# An antibody Fv against Plasmodium falciparum endonuclease ALBA3

Our target was ALBA3, with this sequence: MASTEEVSQERSENSIQVSMTKKPTFYARIGKRMFTGNEEKNPFDEVIITGLGNATKIAIGAASIMEKEDIGQIVKVQTAYFSSDRINRRIPKITIVLKKHPDFVAN

Here is the starting Fv, with each chain numbered sequentially: VH: QVQLVQSGAEVKKPGASVKVSCKASGYTFTRNTIHWVRQAPGQGLEWMGYISATDGYTSYHQNFKDRVTMTRDTSISTAYMELSRLRSDDTAVYYCAREGRKSFGSFELAIWGQGTTVTVSS VL: DIVMSQSPSSLSASVGDRVTITCKSSQSLYDDLLGKDYLAWYQQKPGKSPKLLIYWASTRESGVPDRFSGSGSGTDFTLTISSLQPEDFATYYCQQDGSDYTFGQGTKLEIK

Predicted structure:
């Protein structure tokens, strides 16, 4: 069993929690923007992508797109189970950490 | 002052190509994505695709992907859209537009160029 | 592609009227991550480029008058002009901007 730290304050700005309602390319674009920066915020050095249950495939897909396009490099993949009192079963959770690809040129 | 200024009107024959330019000023060109949208006379807006000025990544609408090429030149803050094998129904005003960048998750088209009229006629 | 359907295709109204234009998408535009709908509204006057009015379904772009408001969520969206002014004569477009950037067919607003 892999465990993760679930302190909400620590993952707000560079964390992407994906859902089944969007394609992996959508979340990859958000991740790319996080490595690029915007008018108000400097680029992040790392991006964290998470998915629960069926959304784990979307998280993997988004991270894979970012790596295939030389935007980011996957440096950590962590799996865990989220327990829900209401369902009395274990829900898979994936956490993928990417750092900016060395060849990714951003201002 | 954020601005997109497009190249002038063009008249082309069927089978030719057209390349429209879109010069950006007043913002960091390489942190942004430029979209191309066209509008035939009396018709609605039709999205063609986008290019990331950061790395040149492109995404094209299915209807254009085998005829359109989008490029950029970061040294002069300019995006280009080239449409090949022109037909009379490619007659339209072609717009460039930049995504809003107030949030990582906003993709609305906040800044628009003035448009470039392309007329395709025999 | 996500299909965007606007209604009506055209309408006429008088200065001071309250006007509503609807937009329906073939798929939900709501994103749980941001708690927002990826729906934008644009105004286009004859001979001019489009102008962004509303993004995220209900957020007014800077400089857009208060009389313009957006509402709705999921698949059903509405643009409201609370008190129509003469300068509001234009065609209005909705757009989903979360994937394929599809536009509605437009609604032509004529001032009577």
């Amino acid at each position: 069993m892999a465990s993760t730290e679930e302190v909400s304050q620590e993952r707000s700005e560079n964390s992407i929690q994906v859902s089944m309602t969007k394609k992996p390319t959508f979340y990859a674009r958000i991740g790319k923007r996080m490595f690029t920066g915007n008018e108000e915020k400097n680029p992040f050095d790392e991006v964290i992508i998470t998915g629960l249950g069926n959304a784990t495939k979307i998280a993997i897909g988004a991270a894979s797109i970012m790596e295939k396009e030389d935007i980011g490099q996957i440096v950590k993949v962590q799996t865990a189970y989220f327990s829900s009192d209401r369902i009395n079963r274990r829900i898979p959770k994936i956490t993928i950490v990417l750092k900016k690809h060395p060849d990714f040129v951003a201002n | 002052q954020v601005q997109l200024v497009q190249s002038g009107a063009e008249v082309k024959k069927p089978g030719a190509s057209v390349k429209v330019s879109c010069k950006a000023s007043g913002y960091t060109f390489t942190r942004n994505t430029i979209h191309w949208v066209r509008q035939a006379p009396g018709q609605g807006l039709e999205w063609m695709g986008y290019i990331s000025a950061t790395d040149g990544y492109t995404s094209y609408h299915q209807n254009f992907k085998d005829r359109v090429t989008m490029t950029r030149d970061t040294s002069i803050s300019t995006a280009y859209m080239e449409l090949s094998r022109l037909r009379s129904d490619d007659t339209a005003v072609y717009y460039c537009a930049r995504e809003g960048r107030k949030s990582f998750g906003s993709f609305e088209l906040a800044i628009w160029g003035q448009g470039t009229t392309v007329t395709v006629s025999s | 592609d996500i299909v965007m359907s606007q209604s009506p295709s055209s309408l006429s109204a008088s200065v001071g009227d309250r006007v509503t234009i609807t937009c329906k998408s073939s798929q939900s535009l709501y994103d749980d991550l941001l708690g927002k709908d990826y729906l934008a509204w644009y105004q286009q006057k004859p001979g001019k480029s489009p102008k962004l009015l509303i993004y995220w379904a209900s957020t007014r772009e800077s400089g857009v008058p208060d009389r313009f408001s957006g509402s709705g969520s999921g698949t059903d969206f509405t643009l409201t002009i609370s008190s129509l002014q003469p300068e509001d004569f234009a065609t209005y477009y909705c757009q989903q901007d979360g994937s394929d950037y599809t536009f509605g067919q437009g609604t032509k607003l004529e001032i009577k």

Every structure and every effect on binding here came from computed models of the complex, with nothing measured.

## The heavy loops and light CDR-L1

We began with heavy F104Y in CDR-H3. The starting Fv, our first template, could not be placed reliably on the target, so its contacts were unknown. The edit was predicted to be neutral and was not kept. The tyrosine lay against target R33, M34, K41 and F44, its backbone hydrogen-bonded to R33.

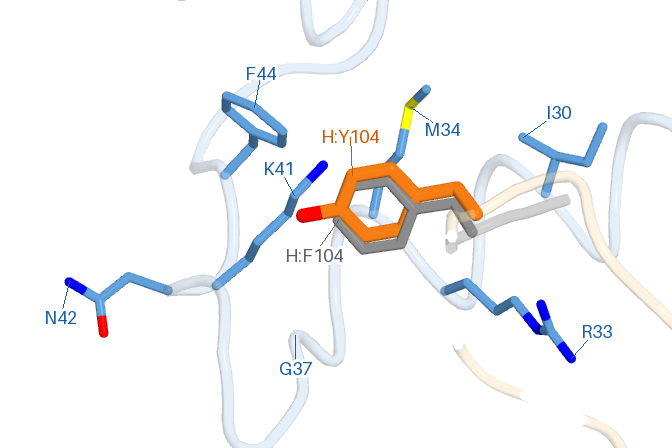
Heavy F104Y, with the old side chain in gray, the new in orange, and target residues including R33, M34, K41 and F44 in blue. Only one of the repeated predictions is pictured each time, with dashes for its possible hydrogen bonds; the description keeps to bonds found in a majority of the models.

In the same loop came heavy S106Q, again with no known contacts to start from. Predicted affinity was lower. This design's placement was also too uncertain to suggest why.

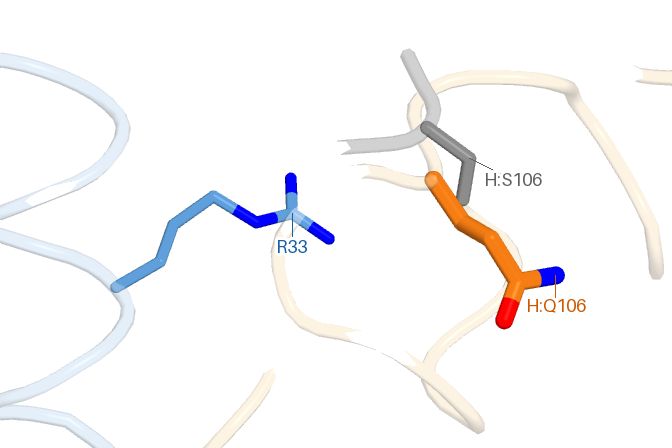
Heavy S106Q with target R33.

Over in CDR-H2, heavy T54S removed a methyl group. The result was expected to be a weaker binder, though no dependable structure emerged to explain it.

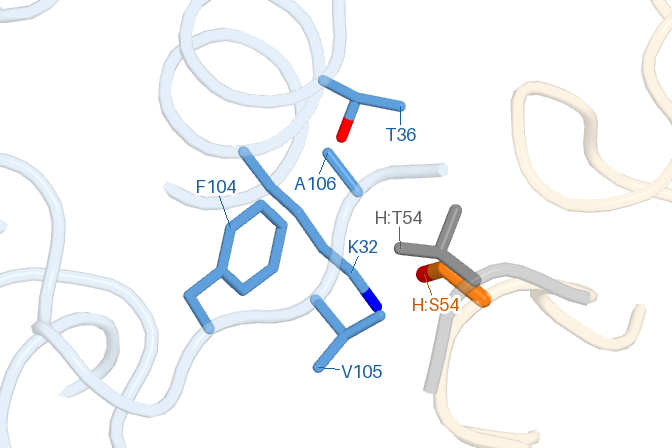
Heavy T54S with target K32, T36 and F104.

The next design replaced two aromatics, through heavy F107Q and light Y38H. Together they were predicted to be deleterious. With the binding mode unresolved, we could blame neither alone.

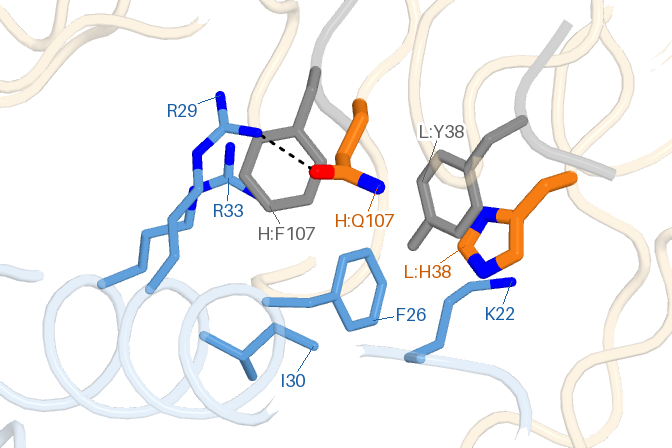
Heavy F107Q and light Y38H with target F26, R29, I30 and R33.

What about adding an aromatic? Light D31W put a large ring in place of a small acid in CDR-L1. Predicted affinity fell, the complex remained ill-defined, and the starting Fv stayed our template.

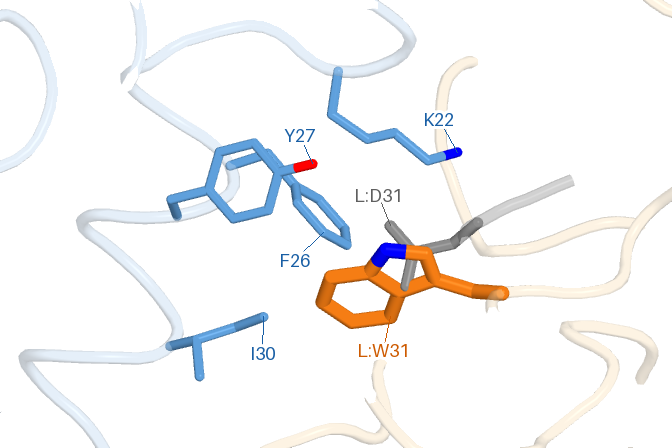
Light D31W with target K22, F26, Y27 and I30.

## Light CDR-L1 and the target around S19

Light Y30L and L33Y then changed two residues whose partners were likewise unknown. This design was expected to be a stronger binder, and it became the template. Now we had contacts to read. The backbone of light L30 hydrogen-bonded to target T21. Light Y33 rested on target I16, Q17 and I30, bonding through its backbone to R11 and through its hydroxyl to the S15 backbone. The pair may have helped seat the loop, but their contributions could not be separated.

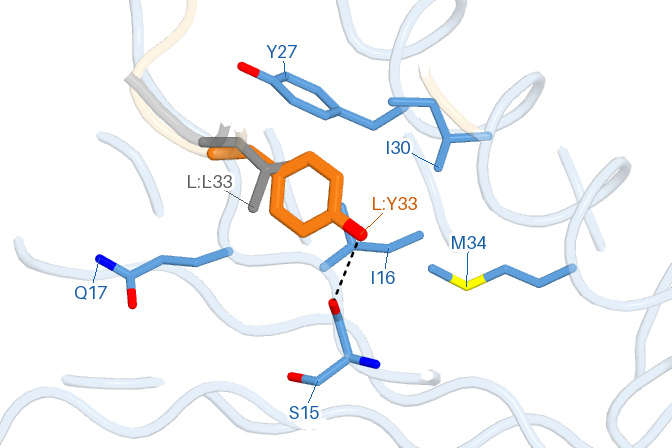
Light L33Y with target S15, I16, Q17 and I30.

Light D31E lengthened an aspartate that hydrogen-bonded to target Y27. Predicted affinity was far higher, and the edit was carried forward. The glutamate bonded to both target S19 and Y27 while lying against K22, F26 and Y27. Elsewhere, light Y33 lost its bond to target R11, and heavy R101 paired backbone to backbone with target E39. One extra methylene probably let the acid reach both hydroxyl groups while its stem fitted against the rings.

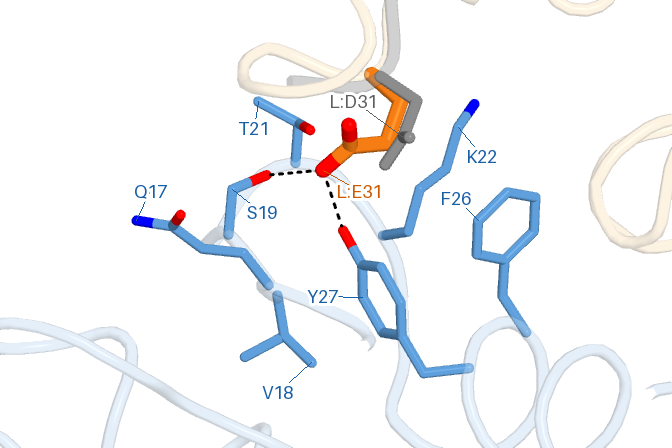
Light D31E with target S19, K22, F26 and Y27.

Next came light D32N with light G98A in CDR-L3. The aspartate touched target T21 and bonded to it through the backbone, while the glycine only grazed target F26. The combination was predicted to be deleterious and was dropped. The asparagine preserved the T21 contacts and the alanine met target K22 and F26, but heavy R101 lost its bond to target E39. Perhaps the added packing cost some fit elsewhere.

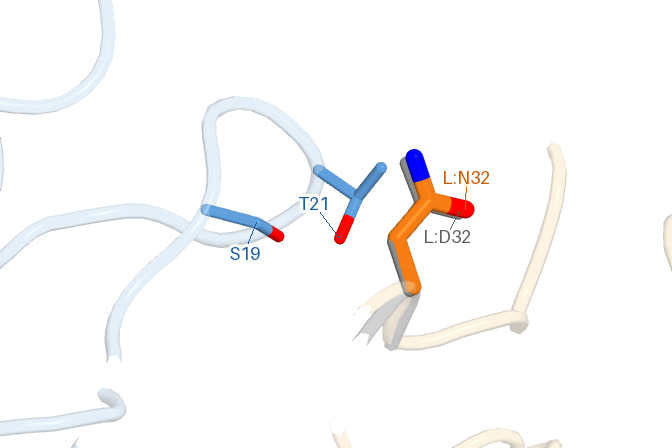
Light D32N with target S19 and T21.

Light E31Y replaced the glutamate that bridged target S19 and Y27. This design was expected to be a far weaker binder, so glutamate stayed. The tyrosine touched and hydrogen-bonded to target K22, but the bridge was gone, as was the distant salt bridge from heavy D55 to target K32. Recall that tryptophan had also fared poorly here. The site seemed to favor a slender acid with enough reach over a bulky ring.

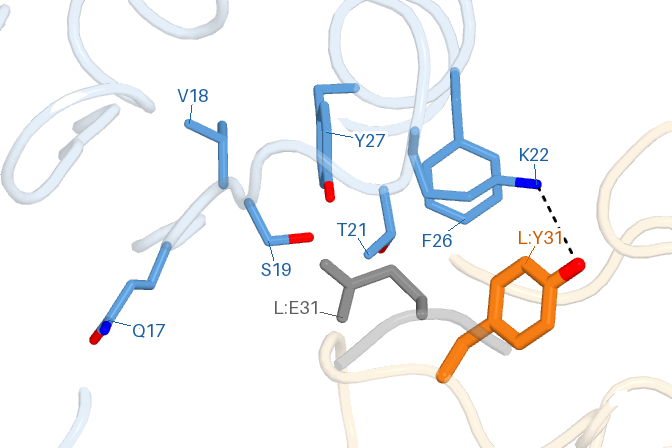
Light E31Y with target S19, K22, F26 and Y27.

## The two flanks, around target N38 and Q17

Heavy R31K in CDR-H1 was paired with light Y33F. The arginine skimmed the target around T36 to P43, and the tyrosine by now lay along target Q17, V18 and S19. Predicted affinity was about the same, and the template stood. The lysine settled against target T36 and N38, the phenylalanine against R11 and Q17. Target E39 gained bonds to heavy T28 but lost its bond to heavy R101, so the changes may have balanced out.

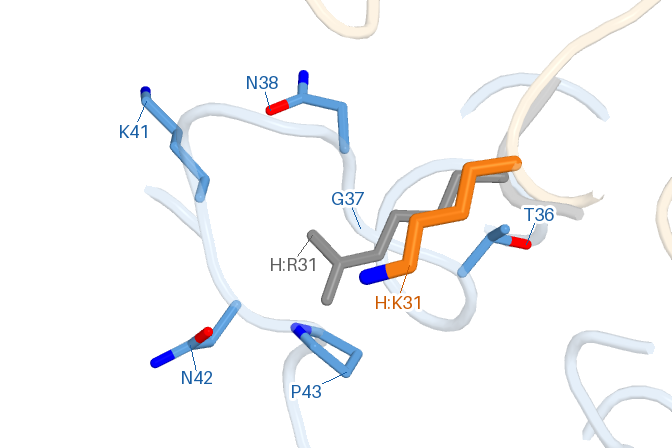
Heavy R31K with target T36, G37 and N38.

Heavy K102N removed a CDR-H3 charge that only brushed target N38 and E39. It was predicted to be neutral and was not adopted. The asparagine made just a glancing contact with target K41, suggesting that neither side chain contributed much in this template.

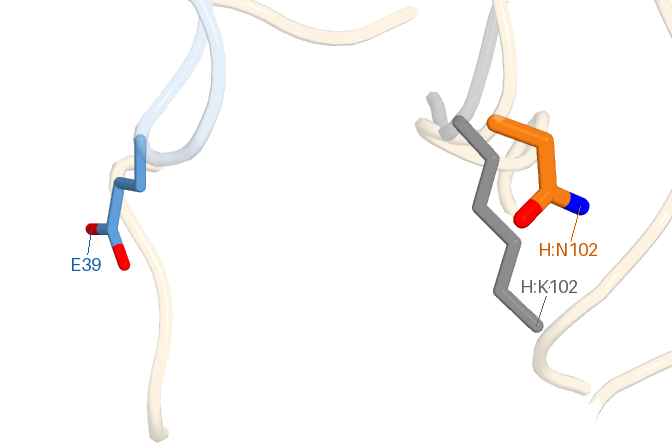
Heavy K102N with target E39.

Then we had light Y33L and Y38F. The first tyrosine covered target Q17 through S19, and the second leaned on target F26. Predicted affinity was lower, so both tyrosines stayed. The phenylalanine still met F26, but the leucine reached only Q17 and S19, and light E31 slipped off target F26. A looser loop was a plausible cause, though either edit could have been responsible.

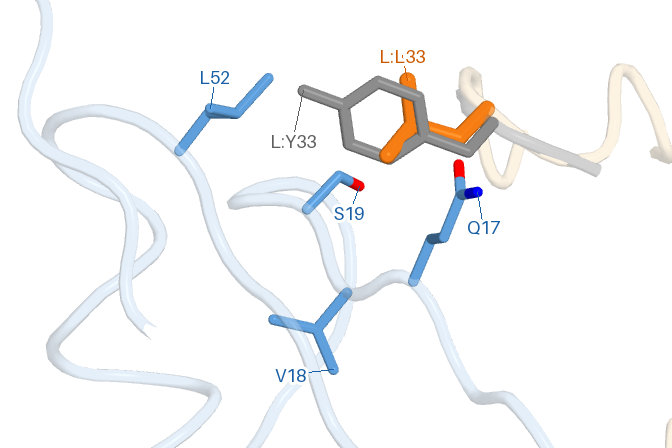
Light Y33L with target Q17, V18 and S19.

Heavy S103N altered a CDR-H3 residue whose backbone hydrogen-bonded to target R33. The edit was predicted to be slightly beneficial and joined the template. The asparagine made the same bond, and heavy R31 picked up contact with target P43. Nothing at the edited position explained the small gain.

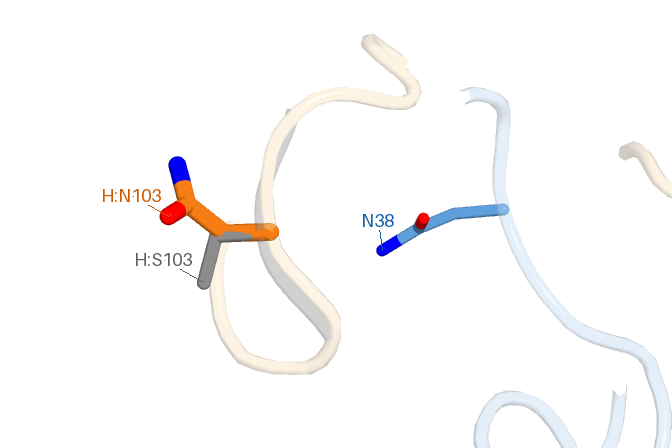
Heavy S103N with target N38.

Heavy R101T and light Y33N changed both flanks at once. The CDR-H3 arginine had rested on target E39, and the tyrosine on target Q17 through S19. Predicted affinity was higher, giving us a new template. The threonine nestled against target N38 and E40, bonding to N38 through its backbone and to E40 through its hydroxyl. The asparagine hydrogen-bonded to the backbone of target Q17 and V18, and heavy K102 formed a salt bridge with target E40. Short polar side chains may have suited these polar surfaces, although neither edit was tested alone.

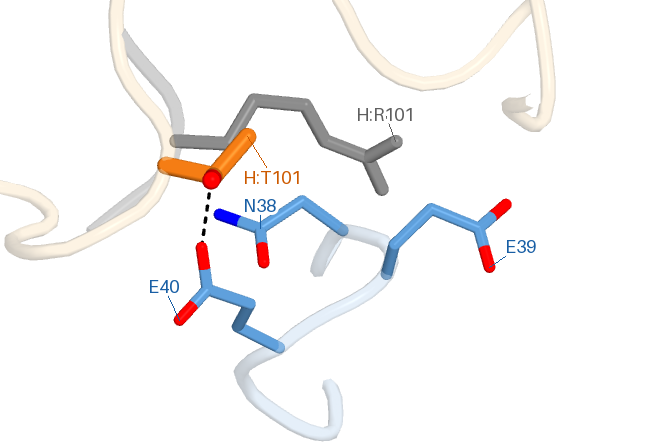
Heavy R101T with target N38, E39 and E40.

## The target helix around R29 and R33, and its surroundings

Heavy Y57R in CDR-H2 came with heavy F107W in CDR-H3. The tyrosine scarcely reached target K32 and E69, whereas the phenylalanine sat on the helix at target F26, R29, I30 and R33. The pair was predicted to be neutral and was left behind. The arginine made a salt bridge with E69, and the tryptophan covered the same helical patch, but heavy G100 lost its backbone bond to target R33. A new charge pair need not pay, since both partners must give up contact with water.

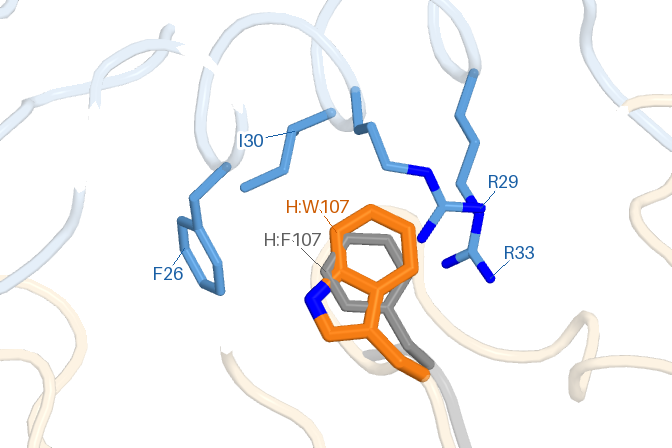
Heavy F107W with target F26, R29, I30 and R33.

Out on the flank, light N33F replaced the asparagine bonded to the backbone of target Q17 and V18. Predicted affinity hardly moved, and asparagine stayed. The ring touched Q17 without those hydrogen bonds, which suggested that they were dispensable, or that gains elsewhere made up for them.

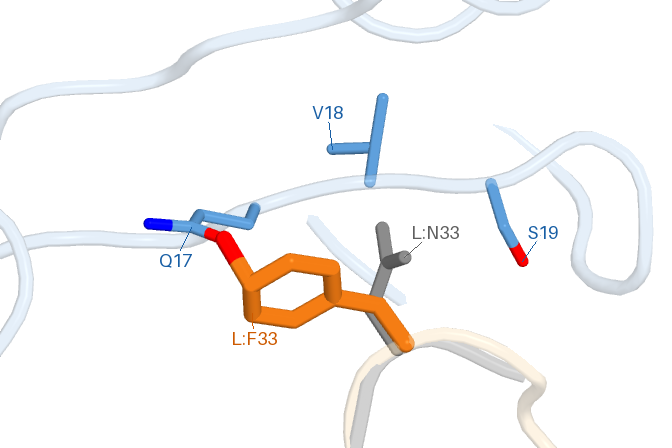
Light N33F with target Q17, V18 and S19.

Back in CDR-H3, heavy E99W removed an acid that formed salt bridges with target R29 and R33. This design was expected to bind about as well as the template, which was retained. The tryptophan lay against both arginines. Aromatic rings can interact favorably with arginine, and that may have offset the lost charge pairing.

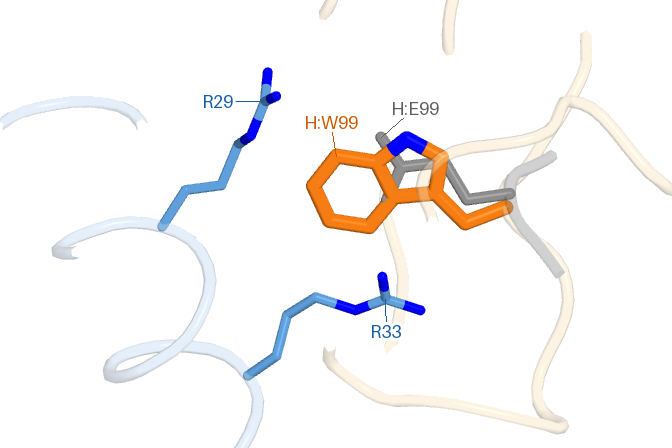
Heavy E99W with target R29 and R33.

Heavy T33I in CDR-H1 was combined with heavy F104W. The threonine hydrogen-bonded to target R29, and the phenylalanine lay among target R33, M34, G37, K41 and F44. Predicted affinity was essentially unchanged, so neither edit was kept. The isoleucine only grazed R29, while the tryptophan kept all the phenylalanine's partners. Taken with the earlier tyrosine, this suggested a patch that accepted various aromatic rings.

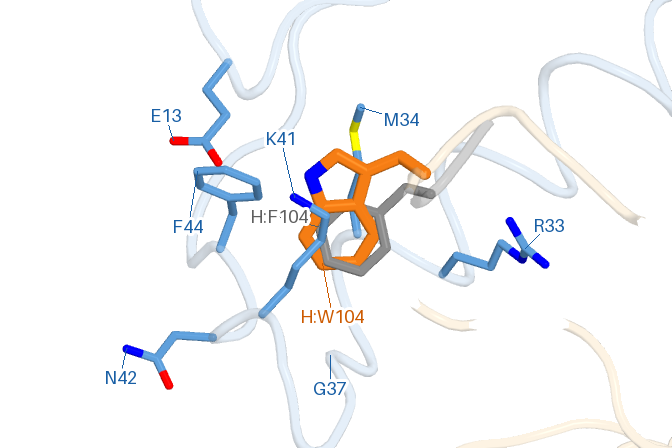
Heavy F104W with target R33, M34, G37, K41 and F44.

Heavy T33Q exchanged that same threonine, bonded to target R29, for a longer amide. The edit was predicted to be neutral and was not carried forward. The glutamine gave up the bond and merely brushed target R33. As with isoleucine, losing that bond appeared to cost little.

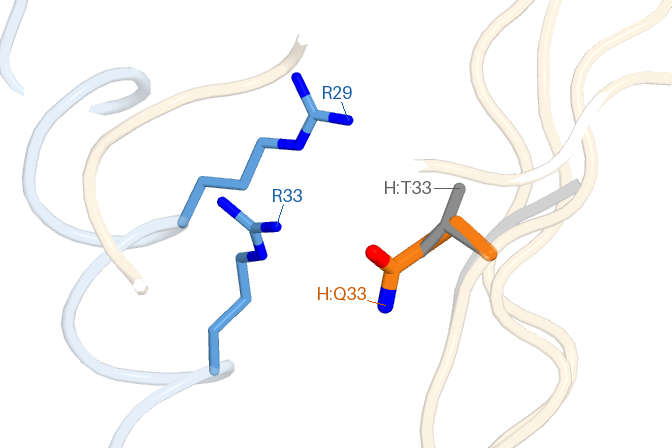
Heavy T33Q with target R29 and R33.

## The interface as a whole

The best design overall carried light Y30L, D31E and L33N with heavy R101T and S103N, and its predicted affinity was far higher than the starting Fv's.

Here is its sequence: VH: QVQLVQSGAEVKKPGASVKVSCKASGYTFTRNTIHWVRQAPGQGLEWMGYISATDGYTSYHQNFKDRVTMTRDTSISTAYMELSRLRSDDTAVYYCAREGTKNFGSFELAIWGQGTTVTVSS VL: DIVMSQSPSSLSASVGDRVTITCKSSQSLLEDNLGKDYLAWYQQKPGKSPKLLIYWASTRESGVPDRFSGSGSGTDFTLTISSLQPEDFATYYCQQDGSDYTFGQGTKLEIK

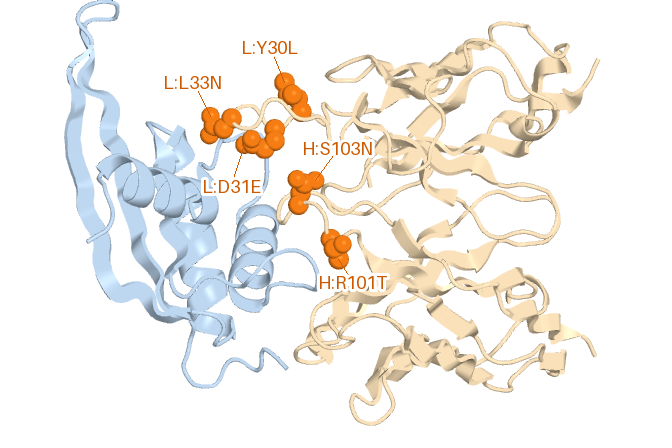
The whole final complex, with the target in pale blue, the binder in pale orange, and side chains that differ from the start as orange spheres.

So what did ALBA3 want from a binder? The predictions most clearly favored glutamate at light 31, long enough to join target S19 and Y27. Around it, light L29, L30 and D32 held target K22 and T21 through backbone hydrogen bonds, and light Y38 covered target F26. Light 33 accepted either an amide or an aromatic ring beside target Q17.

On the helix, the favored models placed aromatics at heavy 104, against target M34 and F44, and at heavy 107, against target F26 and I30. Designs with larger rings there brought no predicted gain. Target R29 and R33 were met equally well by glutamate or tryptophan at heavy 99, with the CDR-H3 backbone also holding R33. Toward target N38 and E40, the preferred design offered a small hydroxyl side chain at heavy 101 and a positive charge at heavy 102, while heavy D55 paired with target K32.

Above all, the predictions argued against bulky aromatics at light 31. They also disfavored heavy S106Q and T54S in the starting Fv and, as pairs only, heavy F107Q with light Y38H, light D32N with G98A, and light Y33L with Y38F. What they favored was aromatic cover on the helix, with polar groups of suitable reach on either side.